The surface covered by this nanobody was largely helical: a patch of isoleucine, alanine and methionine side chains, bordered by lysines, a glutamate and a short loop. It belonged to an MqsR family toxin from a type II toxin-antitoxin system of Lactobacillaceae. All structures and binding effects described here were computed, not measured.

Target sequence: MSCASQSTIKRFLIDFKKSLANGNWEIVQRREEYARLSMTPSAAKIILMELTPDDYVSGPENDRDRVGEFLWKFHKDGVLENDLYIKLKLIEDHAKVISFHETIYD

Starting nanobody: DVQLQASGGGSVQAGGSLRLSCVASQNISLNWVLGWYRQVPGSQRERVALIYEYDPLYAGSVEGRFTISRDNAKNSIYLQMNNLKPEDSAVYYCRAAKDSAYWGQGTQVTVSS

Structure prediction before any mutation:
Amino acid sequence: MSCASQSTIKRFLIDFKKSLANGNWEIVQRREEYARLSMTPSAAKIILMELTPDDYVSGPENDRDRVGEFLWKFHKDGVLENDLYIKLKLIEDHAKVISFHETIYD
Amino acid sequence: DVQLQASGGGSVQAGGSLRLSCVASQNISLNWVLGWYRQVPGSQRERVALIYEYDPLYAGSVEGRFTISRDNAKNSIYLQMNNLKPEDSAVYYCRAAKDSAYWGQGTQVTVSS
Repeated sequence: MSCASQSTIKRFLIDFKKSLANGNWEIVQRREEYARLSMTPSAAKIILMELTPDDYVSGPENDRDRVGEFLWKFHKDGVLENDLYIKLKLIEDHAKVISFHETIYD
Repeated sequence: DVQLQASGGGSVQAGGSLRLSCVASQNISLNWVLGWYRQVPGSQRERVALIYEYDPLYAGSVEGRFTISRDNAKNSIYLQMNNLKPEDSAVYYCRAAKDSAYWGQGTQVTVSS
């Protein structure tokens, strides 16, 4: 259900990264989690470009607040001394970063 | 399958410099994220520096002292390490990532007081 095959995860990342590289992306500004890491958008882009299927947690999962949109979740260890929780959407060719903040282990 | 060969490690006194090199077996285009990590025995591997296209990202502990660069014609990435400190002693690994991640074999850096 929320566990995609490795080939499906790779396809998502290829498409997401293409939008990221083309500048067709945004960080959701209504959430302040990104700012708490003191990370510039340029730095965030580099970390996102480094994602591989080994970082995958779950998805696609339905976004209950946005019918027809799907959430993809990733985790990265030791990013600038923080473990990161990352939640992404890809809507056609527009990449959105929904969550990009320190992983909370409780 | 990308193979990475790291080199340039060695022993140096504190305050000294070293330049690490990493050569890839295949073309590494600008859309790969290239980087250097380091590991001290008993600790997790730590991200030191990344580069995507020509934009670098550094760990705070090395910013201003280390410079990552790439030479696309030679399929190579470099880490210039200046003003080295004993706490920089580690095995340094290069990494190249696109749809999968590939690691070099590591090169030992030892900085003595």

Residues are numbered sequentially along each chain, not by an antibody scheme, and substitutions always refer to the binder. At the start, the binder's Val33 in CDR1 and Leu50, Tyr52 and Leu57 in CDR2 lay against the target's stretch from Ala43 to Glu50. Framework Tyr37 hydrogen-bonded to the target's Glu50, which also formed salt bridges with framework Arg47 and CDR3 Arg95. Both arginines sat near the like-charged target Lys76.

Trial 1, Leu57Ile + Ala101Gly, was predicted to improve binding and became the running best. Like the leucine, Ile57 rested on the target's Ala43, Ile46 and Ile47, while position 101 in CDR3 still only grazed target Thr52. The binder's Arg95 lost its packing against Glu50 but kept the salt bridge. Isoleucine's branched shape may have suited the nonpolar patch, though the contacts did not explain the gain.

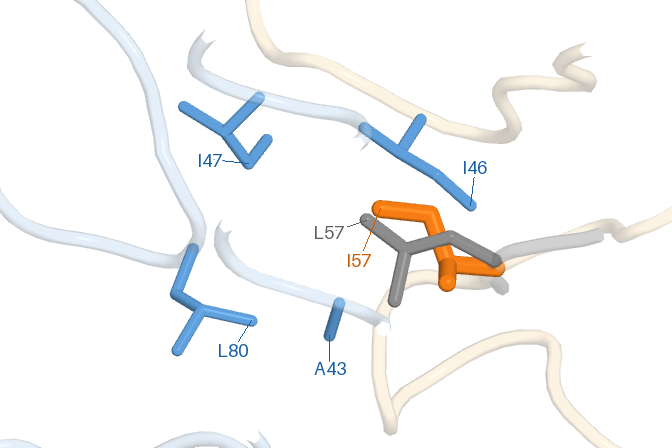
Leu57Ile beside target Ala43, Ile46, Ile47 and Leu80, with the old side chain gray, the new one orange and target residues blue. Here and below, any dashes link polar atoms that lie close in one sampled model; the discussion ignores those that don't recur across predictions.

In trial 2, Pro56Thr + Ile57Leu + Lys98Asp + Ser100Asp scored level with the running best and was not kept. Asp100 formed a salt bridge with target Lys10, and the binder's Asp55 gained a hydrogen bond to target Ser42. However, the binder's Asp99 left Lys10, and Leu57 traded target Ala43 and Ile46 for Leu80. Gains and losses may have cancelled.

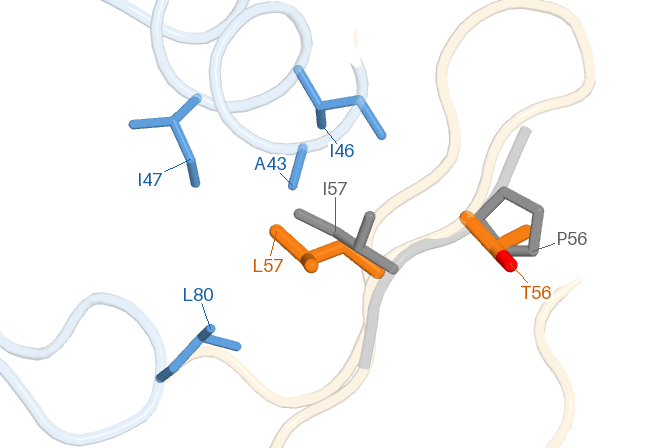
Ile57Leu and Pro56Thr near target Ala43, Ile46, Ile47 and Leu80.

Trial 3, Ala59Ser + Arg95Thr + Asp99Leu + Ser100Lys, was predicted to impair binding severely. No reliable complex emerged, so only the old contacts offered clues. Threonine could not replace Arg95's salt bridge to target Glu50, and Lys100 would have brought positive charge toward target Lys10.

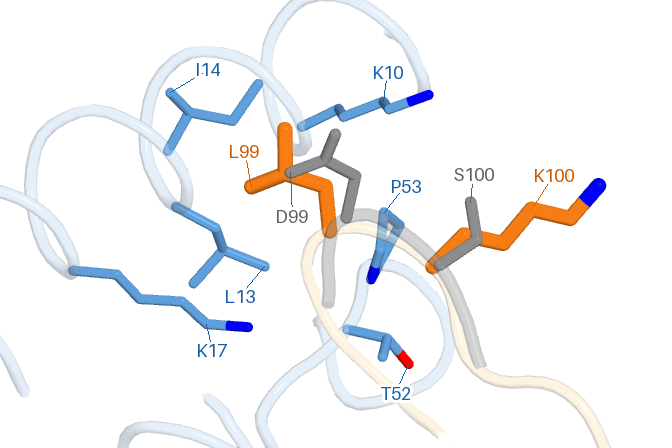
Asp99Leu and Ser100Lys, laid onto the earlier pose, near target Lys10, Leu13 and Ile14.

With Ile57Leu + Lys98Asp + Asp99Leu in trial 4, predicted binding was essentially unchanged, and the running best stood. Leu99 settled against the target's Leu13 and Ile14, a suitably nonpolar pair, so it was probably not the sole problem in trial 3. Asp98 kept the hydrogen bond to target Lys17, which ran through the binder's backbone and so could survive a charge reversal.

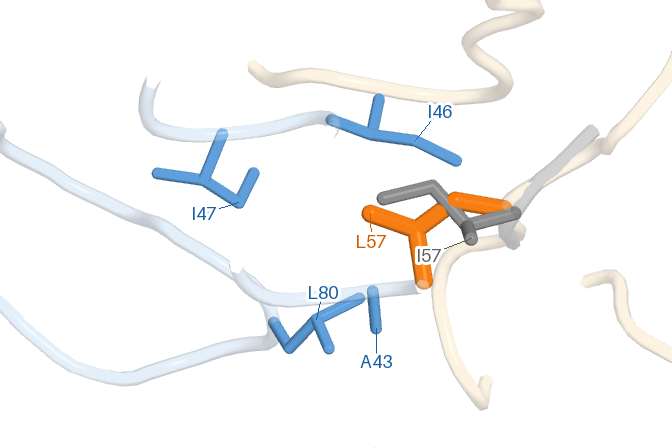
Ile57Leu among target Ala43, Ile46, Ile47 and Leu80.

Tyr52Ser + Ile57Leu + Asp99His + Gly101Ser, in trial 5, scored far below the running best. The binder could not be placed with confidence. Since Leu57 had already been tolerated, a likelier cause was the loss of the Tyr52 ring, which had covered target Ile46 and Met49, although the CDR3 changes may have contributed.

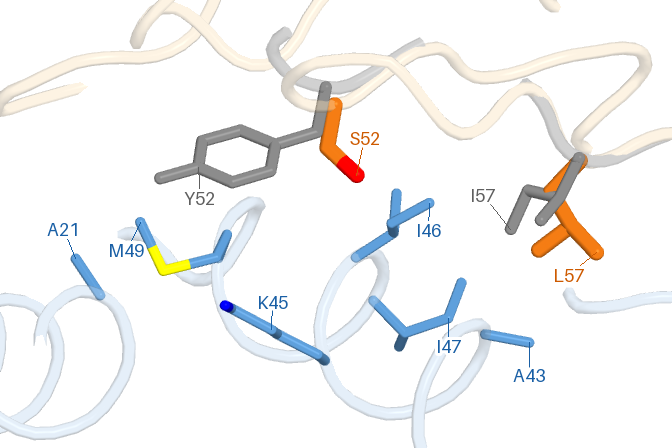
Ile57Leu and Tyr52Ser, laid onto the earlier pose, near target Ile46, Ile47 and Met49.

Trial 6 introduced Leu50Val + Arg95Asn, and predicted binding was much weaker. Valine, one carbon smaller, only brushed the target's Ile46 and Glu50, where leucine had fitted closely. The short, neutral Asn95 gave up the salt bridge to Glu50. A new hydrogen bond from the binder's Ser100 to target Lys10 apparently could not compensate.

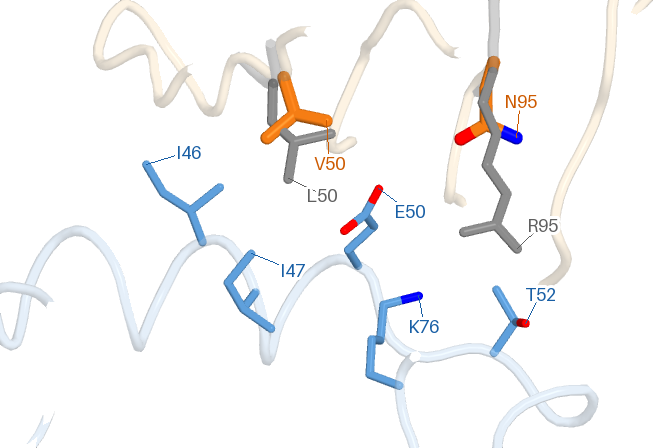
Leu50Val and Arg95Asn near target Ile46, Glu50 and Lys76.

In trial 7, Ile57Val + Arg95Ser was predicted to diminish binding. Val57 held on to target Ala43 and Ile46 but no longer reached Ile47, and Ser95 scarcely met target Glu50. Either shortened side chain could have accounted for the loss.

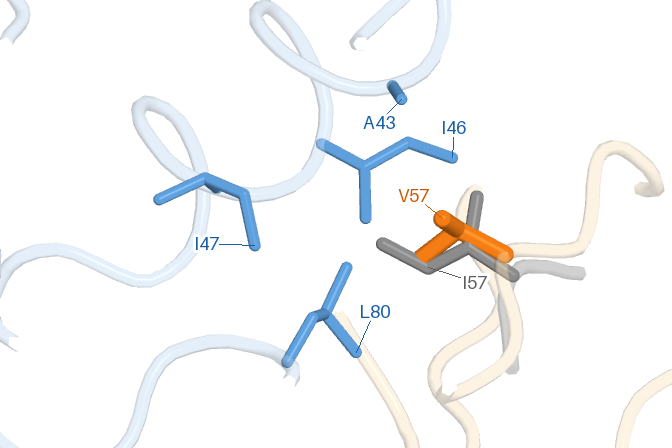
Ile57Val beside target Ala43, Ile46 and Ile47.

Predicted binding was far weaker with trial 8, Tyr52Lys + Arg95Ile + Asp99Gly + Gly101Pro. The modelling found no dependable arrangement. Lysine replaced a ring on nonpolar surface with a positive charge near target Lys45, Ile95 could not pair with target Glu50, and the glycine and proline may have reshaped CDR3.

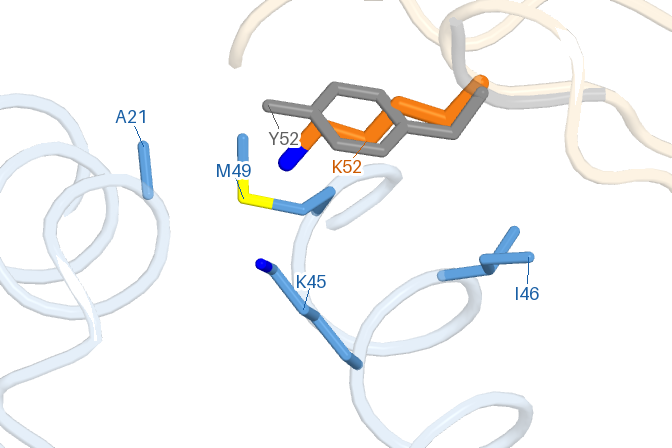
Tyr52Lys, laid onto the earlier pose, near target Lys45, Ile46 and Met49.

Trial 9, Tyr52Gly + Arg95Asn, was predicted to impair binding sharply. Its position on the target was uncertain. Asn95 had still allowed a defined complex in trial 6, which suggested that removing the side chain over target Ile46 and Met49 did additional harm.

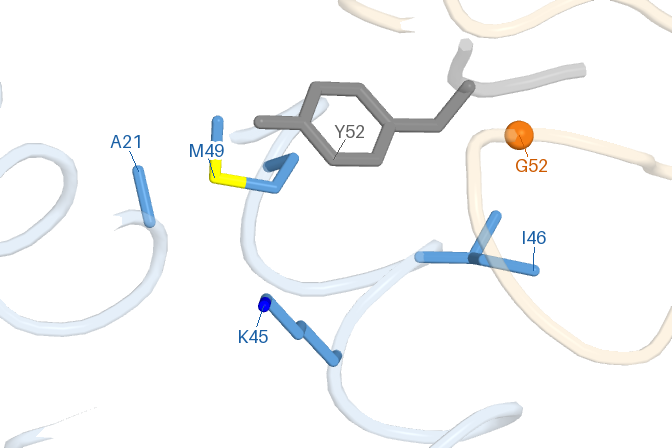
Tyr52Gly near target Ala21, Lys45, Ile46 and Met49.

Val33Leu + Asp55Phe + Asp99Glu + Ser100His followed in trial 10 and scored far below the running best. The binder shifted, with Phe55 lying against target Ala21 and Asn22 and Glu99 forming a salt bridge to target Lys10. Meanwhile the binder's Leu50, Tyr52 and Ile57 lost their packing on Glu50, Ile46 and Ala43, respectively. The new peripheral contacts seemed to come at the expense of the central fit.

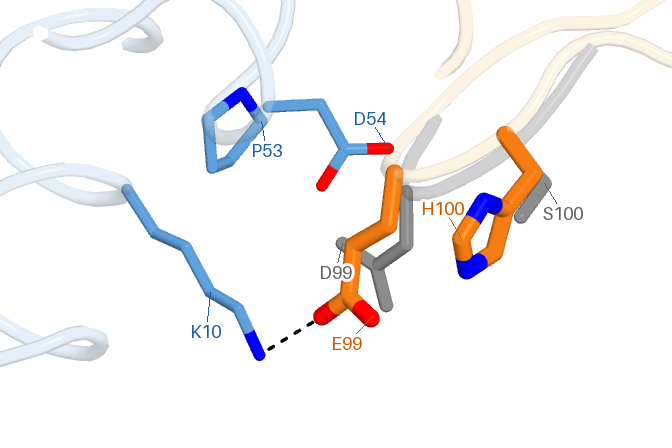
Asp99Glu and Ser100His near target Lys10, Pro53 and Asp54, with the old binder laid onto the new pose.

Trial 11, Val33Leu + Tyr58Thr + Ser100Asn, was predicted to boost binding and became the running best. Leu33 covered target Met49 and Glu50 as valine had, perhaps more fully, and Thr58 in CDR2 lightly touched target Leu80. The amide of Asn100 hydrogen-bonded to target Lys10, while the binder's Tyr52 exchanged Ile46 for Lys45. The Arg95 salt bridge and the backbone bond from Lys98 both disappeared, so neither was indispensable here.

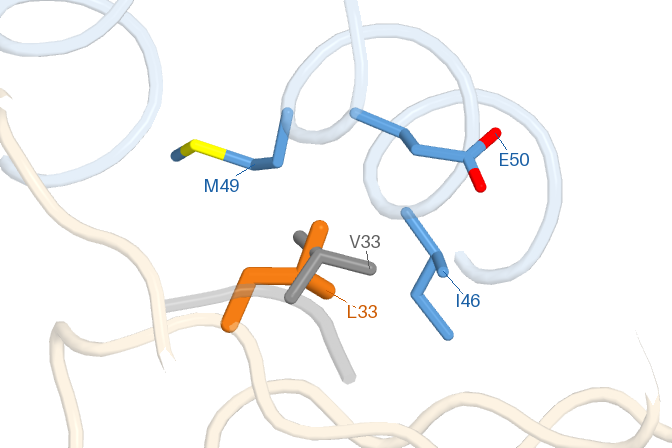
Val33Leu beside target Ile46, Met49 and Glu50.

In trial 12, Leu33Gln + Leu50Phe + Tyr52Val + Thr58Tyr was predicted to diminish binding greatly. No convincing complex formed in the model. Gln33 put a polar group by target Met49, Phe50 may have crowded target Ile46, and Val52 offered much less surface than the ring it replaced.

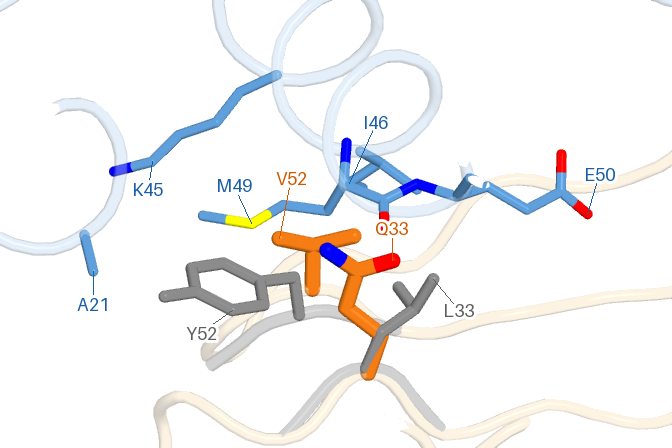
Leu33Gln and Tyr52Val, laid onto the earlier pose, near target Lys45, Met49 and Glu50.

Trial 13 combined Ile28Leu + Tyr52Phe + Glu53Gln + Pro56Trp; predicted binding was stronger, making it the running best. Phe52 kept target Lys45 and Met49 and added Ala21, so the ring needed no hydroxyl. Whereas Glu53 had lacked a stable partner, Gln53 hydrogen-bonded to Lys45 and to the backbone of Ala21, a pairing suited to an amide that both donates and accepts. Leu28 made no lasting contact and Trp56 only skimmed target Ile46, so positions 52 and 53 were the likeliest contributors.

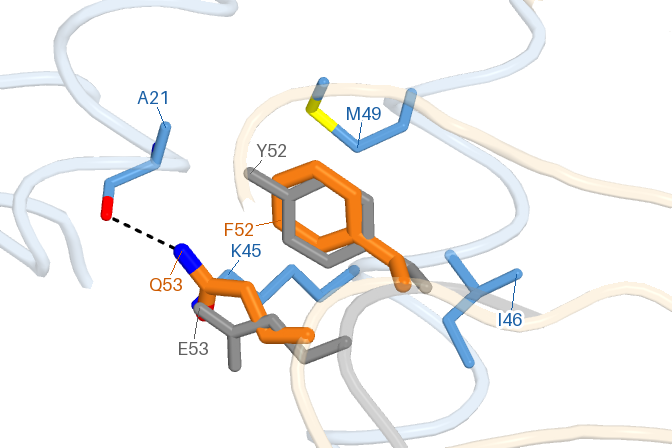
Tyr52Phe and Glu53Gln beside target Ala21, Lys45, Ile46 and Met49.

Leu50Ile + Phe52Asp + Asp99Lys, in trial 14, scored far below the running best. The model gave no trustworthy placement. Asp52 would have set a charge against target Ala21 and Met49, Ile50 changed the shape presented to target Ile46, and Lys99 may have been repelled by target Lys10.

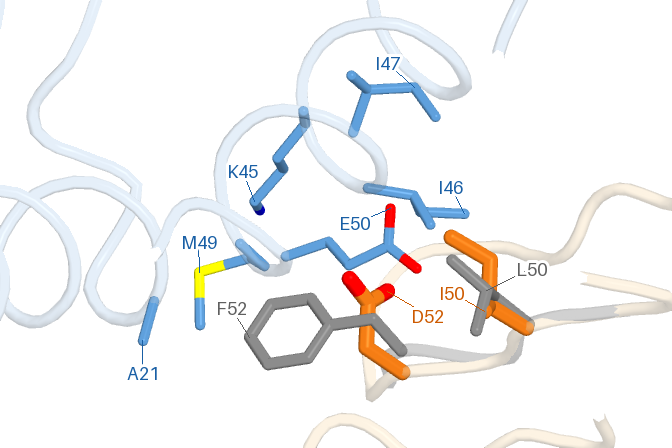
Phe52Asp and Leu50Ile, laid onto the earlier pose, near target Ala21, Ile46 and Met49.

Trial 15, Asn31Pro + Asp55Glu, was predicted to impair binding. Position 31 remained at the margin of target Ala21 and Met49, and Glu55 hydrogen-bonded to target Ser42, where aspartate had packed. These contacts did not explain the decline, though proline may have strained CDR1.

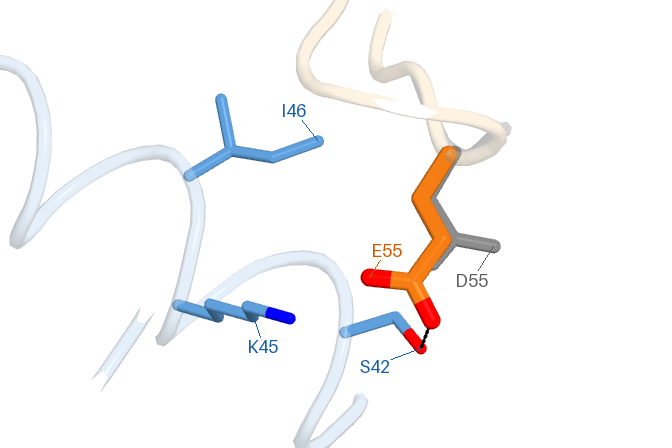
Asp55Glu near target Ser42, Lys45 and Ile46.

For trial 16, Asn31His + Leu50Ala + Phe52Tyr + Asp99Ser, predicted binding was much weaker. The complex was poorly defined. Tyrosine had served at position 52 before, so suspicion fell more on Ala50, probably too small to reach target Ile46 and Glu50.

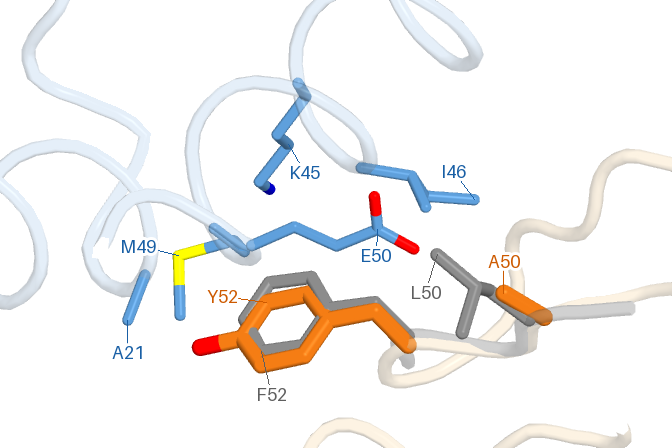
Phe52Tyr and Leu50Ala near target Ile46, Met49 and Glu50.

In trial 17, Leu33Ile + Phe52Leu was predicted to diminish binding drastically. The binder found no well-supported position. Both original side chains had rested on target Met49, and both replacements were hydrophobic, suggesting that this site depended on shape as well as nonpolar character.

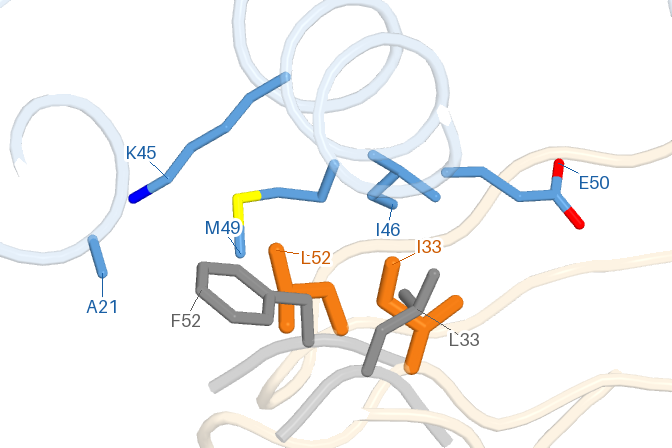
Phe52Leu and Leu33Ile near target Ala21, Lys45, Met49 and Glu50.

The best design overall came from trial 13 and retained the substitutions of trials 1 and 11. It scored far above the starting nanobody, with a confidently predicted interface.

Final nanobody: DVQLQASGGGSVQAGGSLRLSCVASQNLSLNWLLGWYRQVPGSQRERVALIFQYDWITAGSVEGRFTISRDNAKNSIYLQMNNLKPEDSAVYYCRAAKDNGYWGQGTQVTVSS

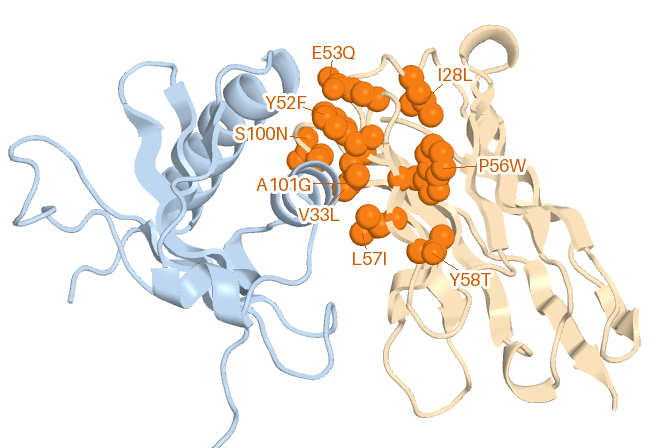
The final complex, with the target pale blue, the binder pale orange and side chains that differ from the start as orange spheres.

The predictions favored a closely fitted nonpolar core on the binder: leucine at 33 over target Met49, leucine at 50 over Ile46 and Glu50, an aromatic ring at 52 against Ala21, Lys45 and Met49, and isoleucine at 57 across Ala43, Ile46 and Ile47, where leucine was also tolerated. Around this core they favored polar partners: the binder's Tyr37 and Arg47 for target Glu50, Gln53 for Ala21 and Lys45, and Asn100 for Lys10.

They argued against losing the ring at 52, changing Leu50 or replacing Arg95, even though its salt bridge was absent from the best design. They also disfavored added salt bridges at the edge when the central packing suffered. Because every trial combined substitutions, these preferences remained inferences from recurring patterns.